# Reading a Nanobody's Grip on a Helix and a Strand

## The surface under the binder

Let's start with the patch of target that the binder covers. One side is a helix, with acidic side chains and a greasy leucine. The other is a strand, where a phenylalanine sits among exposed backbone. The target is a DUF5659 domain-containing protein from Bacillales, and the binder is a nanobody, a single antibody domain that reads this surface mainly through three loops. Every structure and every binding outcome here is a computer prediction; no laboratory measurement stands behind any of them.

Target: MKEHDHFLIEKDQIDELLNDGFSIGGVSENLEGTFVRFQKEAETFTLHLESPDARKYFAFLLKQRAASASSESLS

Starting nanobody: QVQLVESGGALVQPGGSLRLSCAASGFSLPPIILRWYRQAPGKEREWVAGMLGGSGSTSYEDSVKGRFTISRDDARNTVYLQMNSLKPEDTAVYYCNVRRGTDYWGQGTQVTVSS

Structure prediction before any mutation:
Amino acid sequence: MKEHDHFLIEKDQIDELLNDGFSIGGVSENLEGTFVRFQKEAETFTLHLESPDARKYFAFLLKQRAASASSESLS
Amino acid sequence: QVQLVESGGALVQPGGSLRLSCAASGFSLPPIILRWYRQAPGKEREWVAGMLGGSGSTSYEDSVKGRFTISRDDARNTVYLQMNSLKPEDTAVYYCNVRRGTDYWGQGTQVTVSS
Repeated sequence: MKEHDHFLIEKDQIDELLNDGFSIGGVSENLEGTFVRFQKEAETFTLHLESPDARKYFAFLLKQRAASASSESLS
Repeated sequence: QVQLVESGGALVQPGGSLRLSCAASGFSLPPIILRWYRQAPGKEREWVAGMLGGSGSTSYEDSVKGRFTISRDDARNTVYLQMNSLKPEDTAVYYCNVRRGTDYWGQGTQVTVSS
């Protein structure tokens, strides 16, 4: 179950950052995984997602958050 | 029961250095976001530095960048703040904050920078 534990660890990190008010400022992907830049005022963190399920989960959230972030940016 | 205990606060002269420690215990799951805040008398608590528990990604408030370093020792479950080139404006109570589902706070440690 190490792969499932790795997924849960990465999912918890994504969820906690979003719940703490971070926005997604950038995404890059390569053979080592998905790298997500989270931004909240002066705080900037890069999260490295390696597990396939966490990368899928993030892709789903990115679509939802991108739509919401675009709406908030235009206000 | 989660406990955060800060230590290392002291009176130092301008230009001096201190290392603050935050010993964490009682977590059933690893902390996700590790932060240091500070609060000077009569002012609001302000964020100073942060770190992701898993990846070690770090972030710093502009006025401390290059002078302060957040780090951790996984074996000791301890977060550090190395403070160099200290200035009088760094005088404050420094608080360790850990986020895992909710925020956990230590009691604070006093740093005073004065000649």

Numbering simply counts along each chain. In the starting model, the binder's first loop lays Ile32 and Ile33 along the target helix, touching Asp12, Gln13, Glu16, Leu17 and Asp20. Binder Arg35 forms salt bridges with target Asp20 and Glu43. The second loop covers target Phe45, with Leu52, Ser57 and Ser59. In the third loop, Arg99 pairs with target Glu16 and Asp20, and Arg100 with Asp12. This is our first parent sequence.

## The second loop over the strand

Our first variant is Ser57→Tyr. Consequence of this swap: strongly weakened predicted binding. Ser57 rests on target Phe45, and its side chain hydrogen-bonds to the backbone of Thr46. Tyr57 gives up both and leans on Leu47 instead, while binder Ile32 loses Asp12. Tyrosine is probably too bulky for a spot that suits serine. The parent stays.

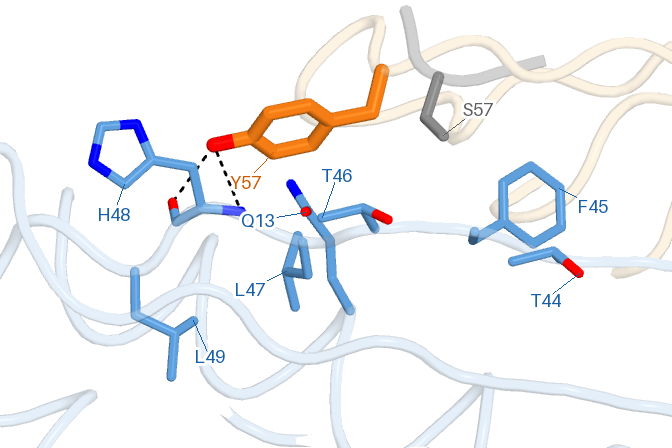
Ser57→Tyr, with the old side chain in gray, the new one in orange and target residues Thr44, Phe45, Thr46 and Leu47 among those in blue. These views use one predicted model apiece and draw its polar contacts as dashes; some don't hold up in repeat predictions, and the text doesn't count them.

Next, Ile32→His, Leu34→Met and Ser57→Asn arrive together. Following these swaps, this binder is predicted to bind the target far less tightly. His32 only grazes Glu16, where Ile32 had covered Asp12, Gln13 and Glu16. Asn57 loses serine's hydrogen bond, and position 34 has no steady target contact either way. Arg99 and Arg100 also lose their salt bridges to Glu16 and Asp12. New contacts to Gln13 don't appear to compensate, but we can't divide the blame. The parent stays.

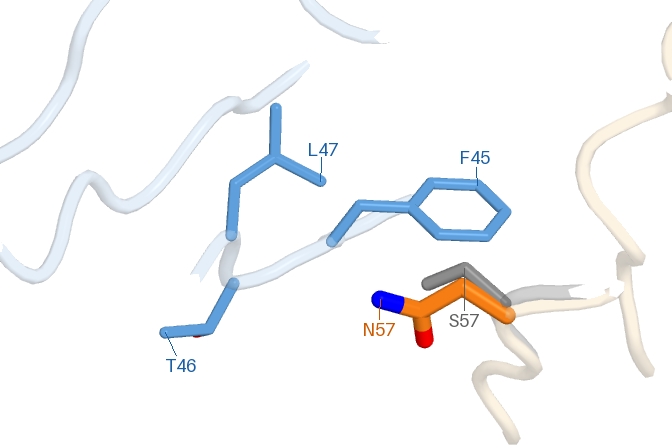
Ser57→Asn, with the old binder laid onto the new pose, near target Phe45, Thr46 and Leu47.

Now Met51→Trp. This mutant should, by prediction, bind the target less avidly than the parent. Met51 has only a light touch on target Phe45, and Trp51 has no more. The losses are elsewhere: Ile32 leaves Asp12 and Glu16, and Arg99 drops its salt bridge to Glu16. Perhaps the large ring disturbs its neighbors. The parent stays.

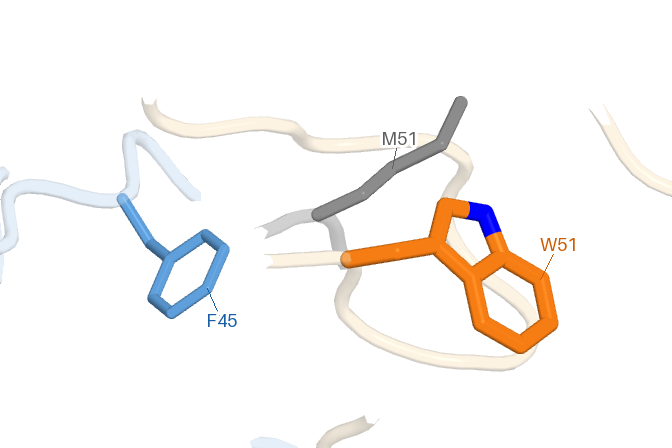
Met51→Trp beside target Phe45.

## Where helix and strand meet

Here we take Ile32→Gln, Ile33→Leu and Leu52→Val together. So, this variant versus the parent sequence: the variant is predicted to bind more weakly. Gln32 keeps only Glu16. Leu33 moves off Leu17 and Asp20 to Phe22 and Phe45, and Val52 gives up Leu17 for Gln13 and Leu47. Both third-loop arginines lose a salt bridge, Arg99 to Glu16 and Arg100 to Asp12. Losing those charge pairs probably hurts, though no single swap can be blamed. The parent stays.

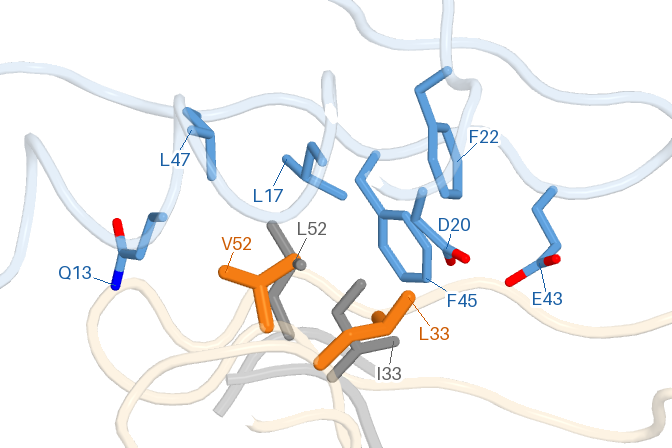
Ile33→Leu and Leu52→Val, with target Leu17, Asp20, Phe22 and Phe45 among the residues drawn.

Gly50→Asp, Ser59→Ala and Arg99→Leu are worth a look as a set, because together they greatly impair predicted binding. In the parent, Arg99 pairs with target Glu16 and Asp20, Ser59 hydrogen-bonds to the backbone of Thr44, and Gly50 brushes Phe45. The model can't place the variant reliably, so there are no new contacts to read. Leucine has no charge to offer those acids, which may be part of the story. The parent stays.

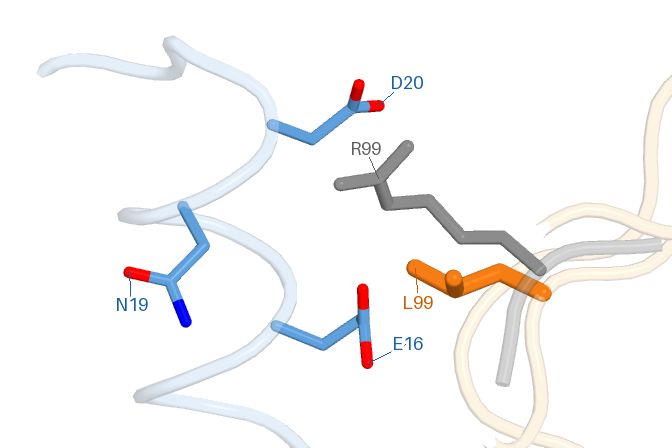
Arg99→Leu, with the variant laid onto the parent's pose, near target Glu16, Asn19 and Asp20.

## Beside Thr44 and Phe45

Ser59→Glu comes alone. Consequence of this swap: weakened predicted binding. Ser59 rests on Phe45 and hydrogen-bonds to the backbone of Thr44. Glu59 still touches both residues, but without that hydrogen bond, and Ser57 loses its own bond to Thr46. Gly54 and Ser55 gain backbone hydrogen bonds to Gln13, which evidently don't make up the difference. The parent stays.

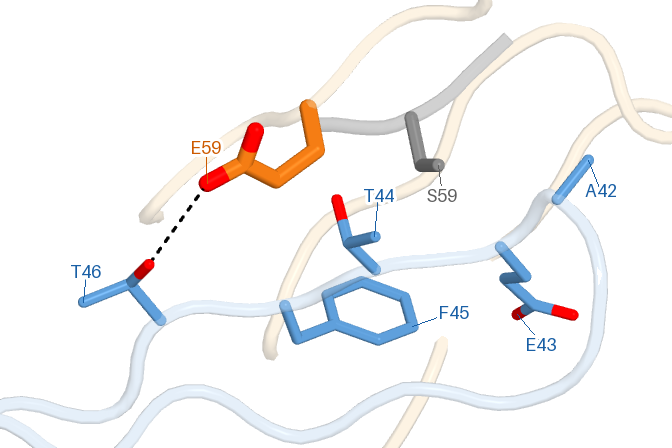
Ser59→Glu, with target Glu43, Thr44 and Phe45 among the residues drawn.

The next variant combines Gly50→Leu, Ser57→Lys and Thr58→Tyr. Following these swaps, this binder is predicted to bind the target much less tightly. All three positions face the strand around Phe45, and all three side chains grow. That added bulk may be hard to accommodate, but the predicted pose is too uncertain to show how. The parent stays.

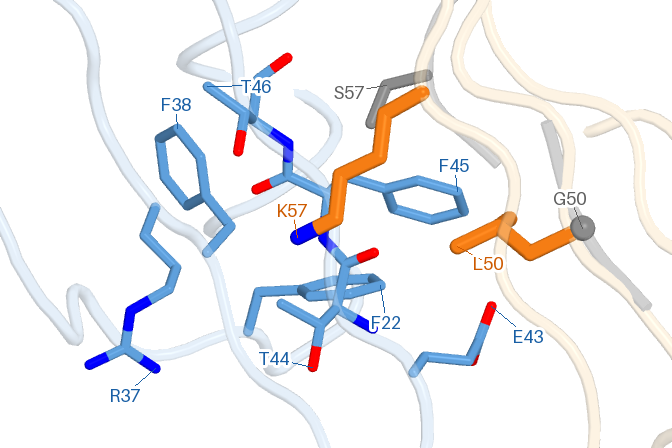
Gly50→Leu and Ser57→Lys, with the variant laid onto the parent's pose, near target Phe22, Glu43, Phe45 and Thr46.

Back to position 59, with Ser59→Tyr. This mutant should bind the target far less avidly than the parent, the model predicts. Tyr59 does find partners, a hydrogen bond to Glu43 and contact with Phe45. But the bond to Thr44's backbone goes, Ile32 loses Asp12, Ile33 loses Asp20, and Leu52 loses Leu17. A large ring probably costs the neighboring loops more than it earns. The parent stays.

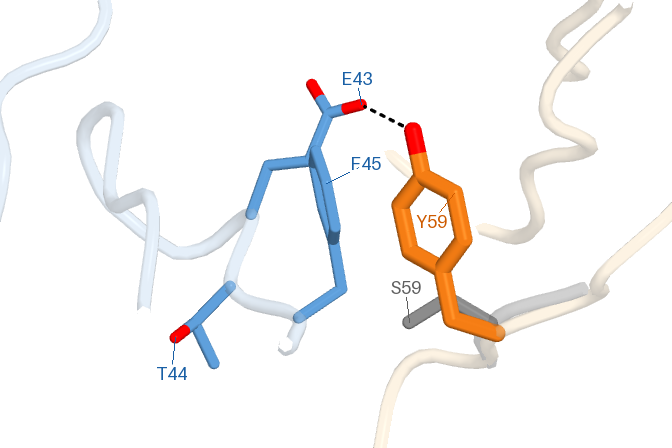
Ser59→Tyr, with the old binder laid onto the new pose, near target Glu43, Thr44 and Phe45.

## The first loop on the helix

Ile33→His, Arg35→Leu and Ser57→Phe travel together. So, this variant versus the parent sequence: the variant is predicted to bind much more weakly. In the parent, Ile33 covers Leu17 and Asp20, while Arg35 pairs with Asp20 and Glu43. Leucine can't form those salt bridges, a likely contributor, but no reliable pose emerges to separate the three effects. The parent stays.

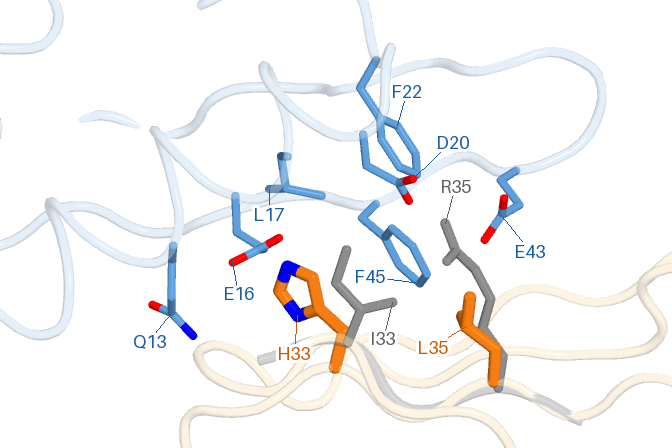
Ile33→His and Arg35→Leu, with the variant laid onto the parent's pose, near target Leu17, Asp20, Glu43 and Phe45.

Ile32→Thr is worth a look, because on its own it impairs predicted binding. Ile32 spreads over Asp12, Gln13 and Glu16; Thr32 makes only slight contact with Gln13. Arg100 also loses its salt bridge to Asp12. The smaller, more polar side chain probably covers too little of the helix. The parent stays.

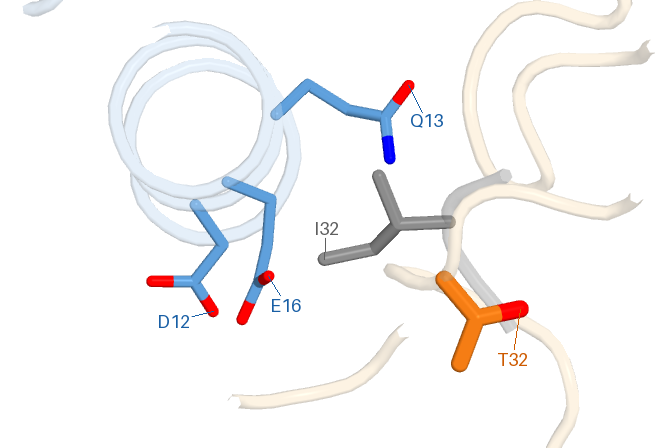
Ile32→Thr beside target Asp12, Gln13 and Glu16.

## Along the second loop again

We now change Leu52→Gln, Ser55→Pro and Thr58→Ser. Consequence of these swaps: strongly weakened predicted binding. Gln52 keeps Phe45 and reaches Leu47 but leaves Leu17, a greasy neighbor that a polar side chain suits poorly. Pro55 has no steady contact, and Ser58 touches the strand as lightly as Thr58 did. Ser59 leaves Phe45, and Arg99 loses its salt bridge to Glu16. The shares stay unresolved, and the parent stays.

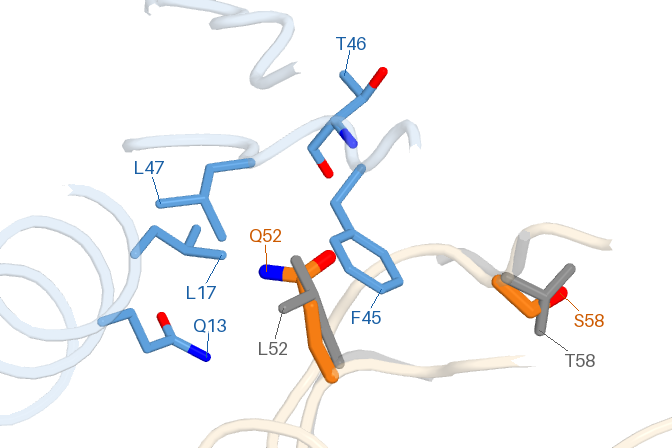
Leu52→Gln and Thr58→Ser, with target Leu17, Phe45 and Leu47 among the residues drawn.

Then Ser57→Gln. Following this swap, this binder is predicted to bind the target less tightly. Gln57 keeps the hydrogen bond to Thr46's backbone yet trades Phe45 for Thr46, and Ile32 loses Asp12. So that bond alone doesn't secure binding; the longer side chain may simply fit less well. The parent stays.

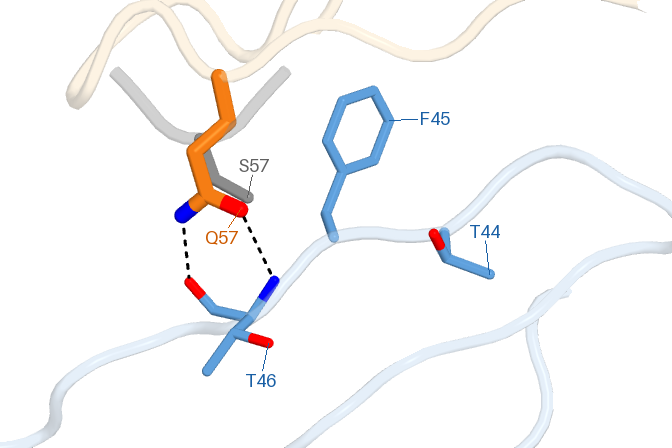
Ser57→Gln beside target Thr44, Phe45 and Thr46.

Ile32→Lys, Ser55→Gly and Ser57→Asn come next. This mutant should bind less avidly than the parent, again by prediction. Lys32 keeps Glu16 but leaves Asp12 and Gln13, and Asn57 makes only light contacts. Arg99 and Arg100 lose salt bridges to Glu16 and Asp12, and Arg99 now sits near Lys40, a like charge. That looks unfavorable, though the swaps can't be separated. The parent stays.

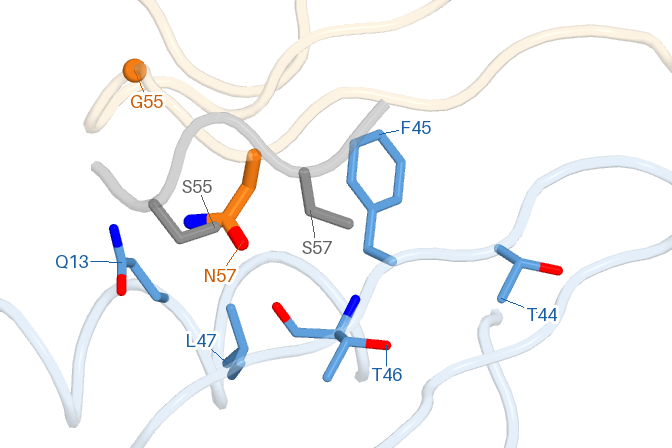
Ser55→Gly and Ser57→Asn, with target Gln13, Phe45 and Thr46 among the residues drawn.

## Between Asp20 and Glu43

Arg35→Tyr tests the middle of the interface. So, this variant versus the parent sequence: the variant is predicted to bind more weakly. Arg35 bridges Asp20 and Glu43. Tyr35 keeps a hydrogen bond to Glu43 and adds contact with Phe45, but it carries no positive charge for either acid, which probably matters most. The parent stays.

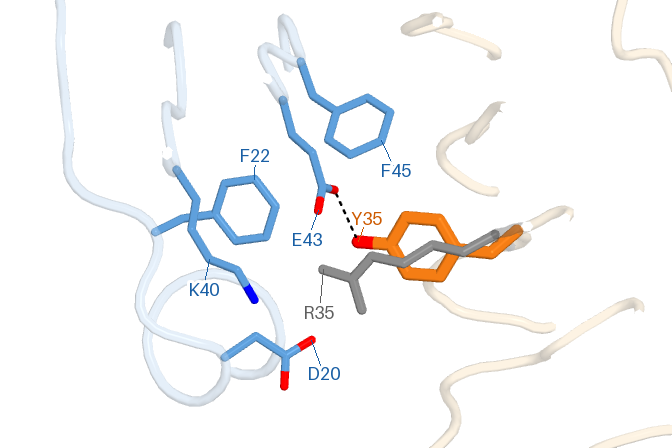
Arg35→Tyr, with target Asp20, Lys40, Glu43 and Phe45 among the residues drawn.

Ser59→Gly is worth a look, because it greatly impairs predicted binding. Glycine has no side chain to hydrogen-bond to Thr44's backbone, and only a faint touch on the strand remains. Ile33 shifts from Asp20 to Phe45, and Arg35 no longer rests against Glu43. The missing side chain is the likely root. The parent stays.

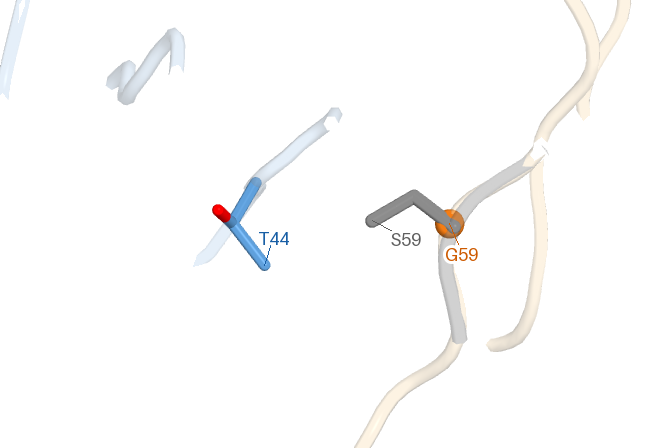
Ser59→Gly, with the old binder laid onto the new pose, near target Thr44.

## Around Phe45

Leu52→Ile is a change of shape, not of character. Consequence of this swap: strengthened predicted binding. Leu52 touches Leu17 and Phe45; Ile52 keeps both and adds Gln13 and Leu47. The branched side chain probably fills this greasy spot better. Ile52 is carried forward, and this variant becomes the parent sequence.

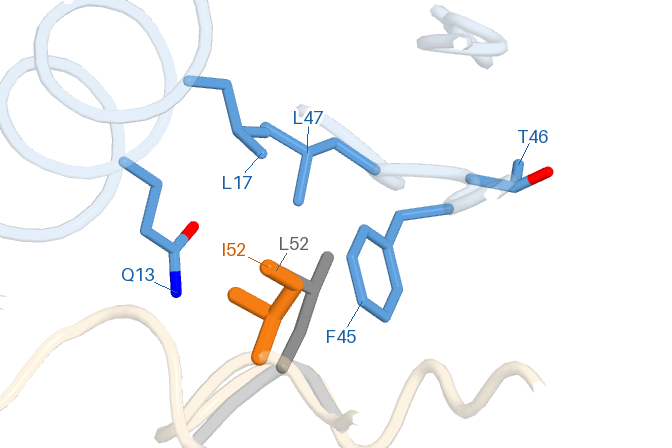
Leu52→Ile, with target Gln13, Leu17, Phe45 and Leu47 among the residues drawn.

On that new parent, we try Ser57→Ala. Following this swap, this binder is predicted to bind the target about as tightly as the parent. Ala57 loses the hydrogen bond to Thr46 and only skims Phe45 and Thr46. The bond seems to contribute little here. With no gain, the parent keeps Ser57.

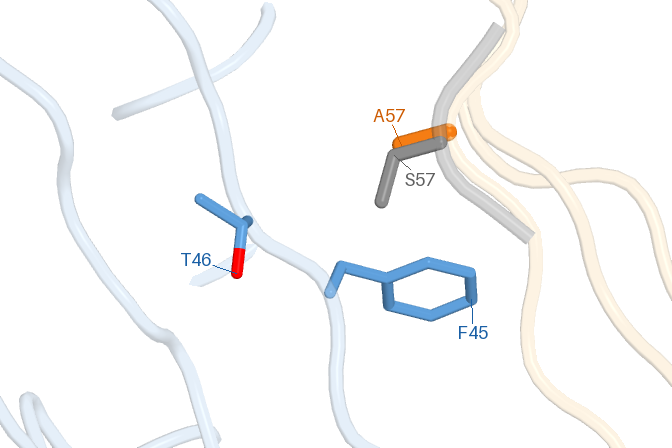
Ser57→Ala beside target Phe45 and Thr46.

Finally, Gly53→Tyr, Ser57→Ala and Thr58→Leu go in together. This mutant should bind the target more avidly than the parent, the model predicts. Tyr53 keeps the backbone hydrogen bond to Gln13 that Gly53 made, and Gly54 adds another. Ala57 rests on Phe45, Leu58 still touches the strand only lightly, and Arg99 loses some contact with Glu16. Ser57→Ala alone was neutral, so the gain probably needs one or both of the other swaps, but the contacts don't say which. All three are carried forward.

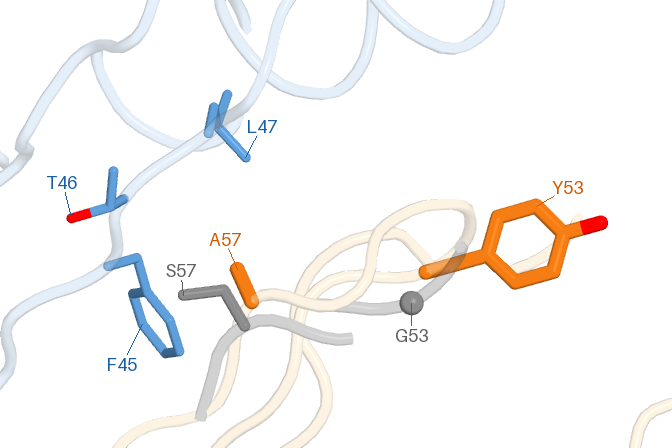
Gly53→Tyr and Ser57→Ala near target Phe45, Thr46 and Leu47.

That last variant is the overall best, predicted to bind far better than the starting nanobody.

Final nanobody: QVQLVESGGALVQPGGSLRLSCAASGFSLPPIILRWYRQAPGKEREWVAGMIYGSGALSYEDSVKGRFTISRDDARNTVYLQMNSLKPEDTAVYYCNVRRGTDYWGQGTQVTVSS

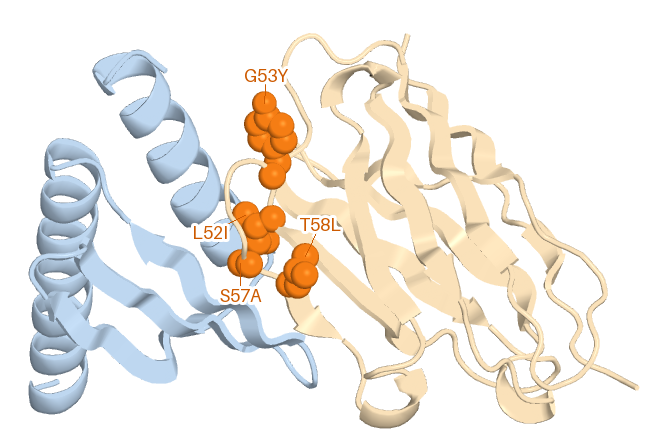
The whole final complex, with the target in pale blue, the binder in pale orange and the side chains that differ from the start as orange spheres.

## What this target wants from a binder

The predictions favor a greasy first loop on the helix. Position 32 wants isoleucine: threonine alone weakens binding, and histidine, glutamine and lysine appear only in weakened combinations. Isoleucine also serves at 33, though its replacements were never tested alone.

The acidic residues call for positive charge. Arg35 suits Asp20 and Glu43, and tyrosine is a poor substitute. Arg99 and Arg100 pair with Glu16, Asp20 and Asp12; Arg99 was changed only within a group, and Arg100 never.

Over Phe45, position 52 favors isoleucine, while 57 wants something small: serine and alanine do equally well, and tyrosine and glutamine do worse. Position 59 wants serine, since glutamate, tyrosine and glycine each weaken binding. Avoid tryptophan at 51. Tyr53 and Leu58 are promising, but only as part of a set.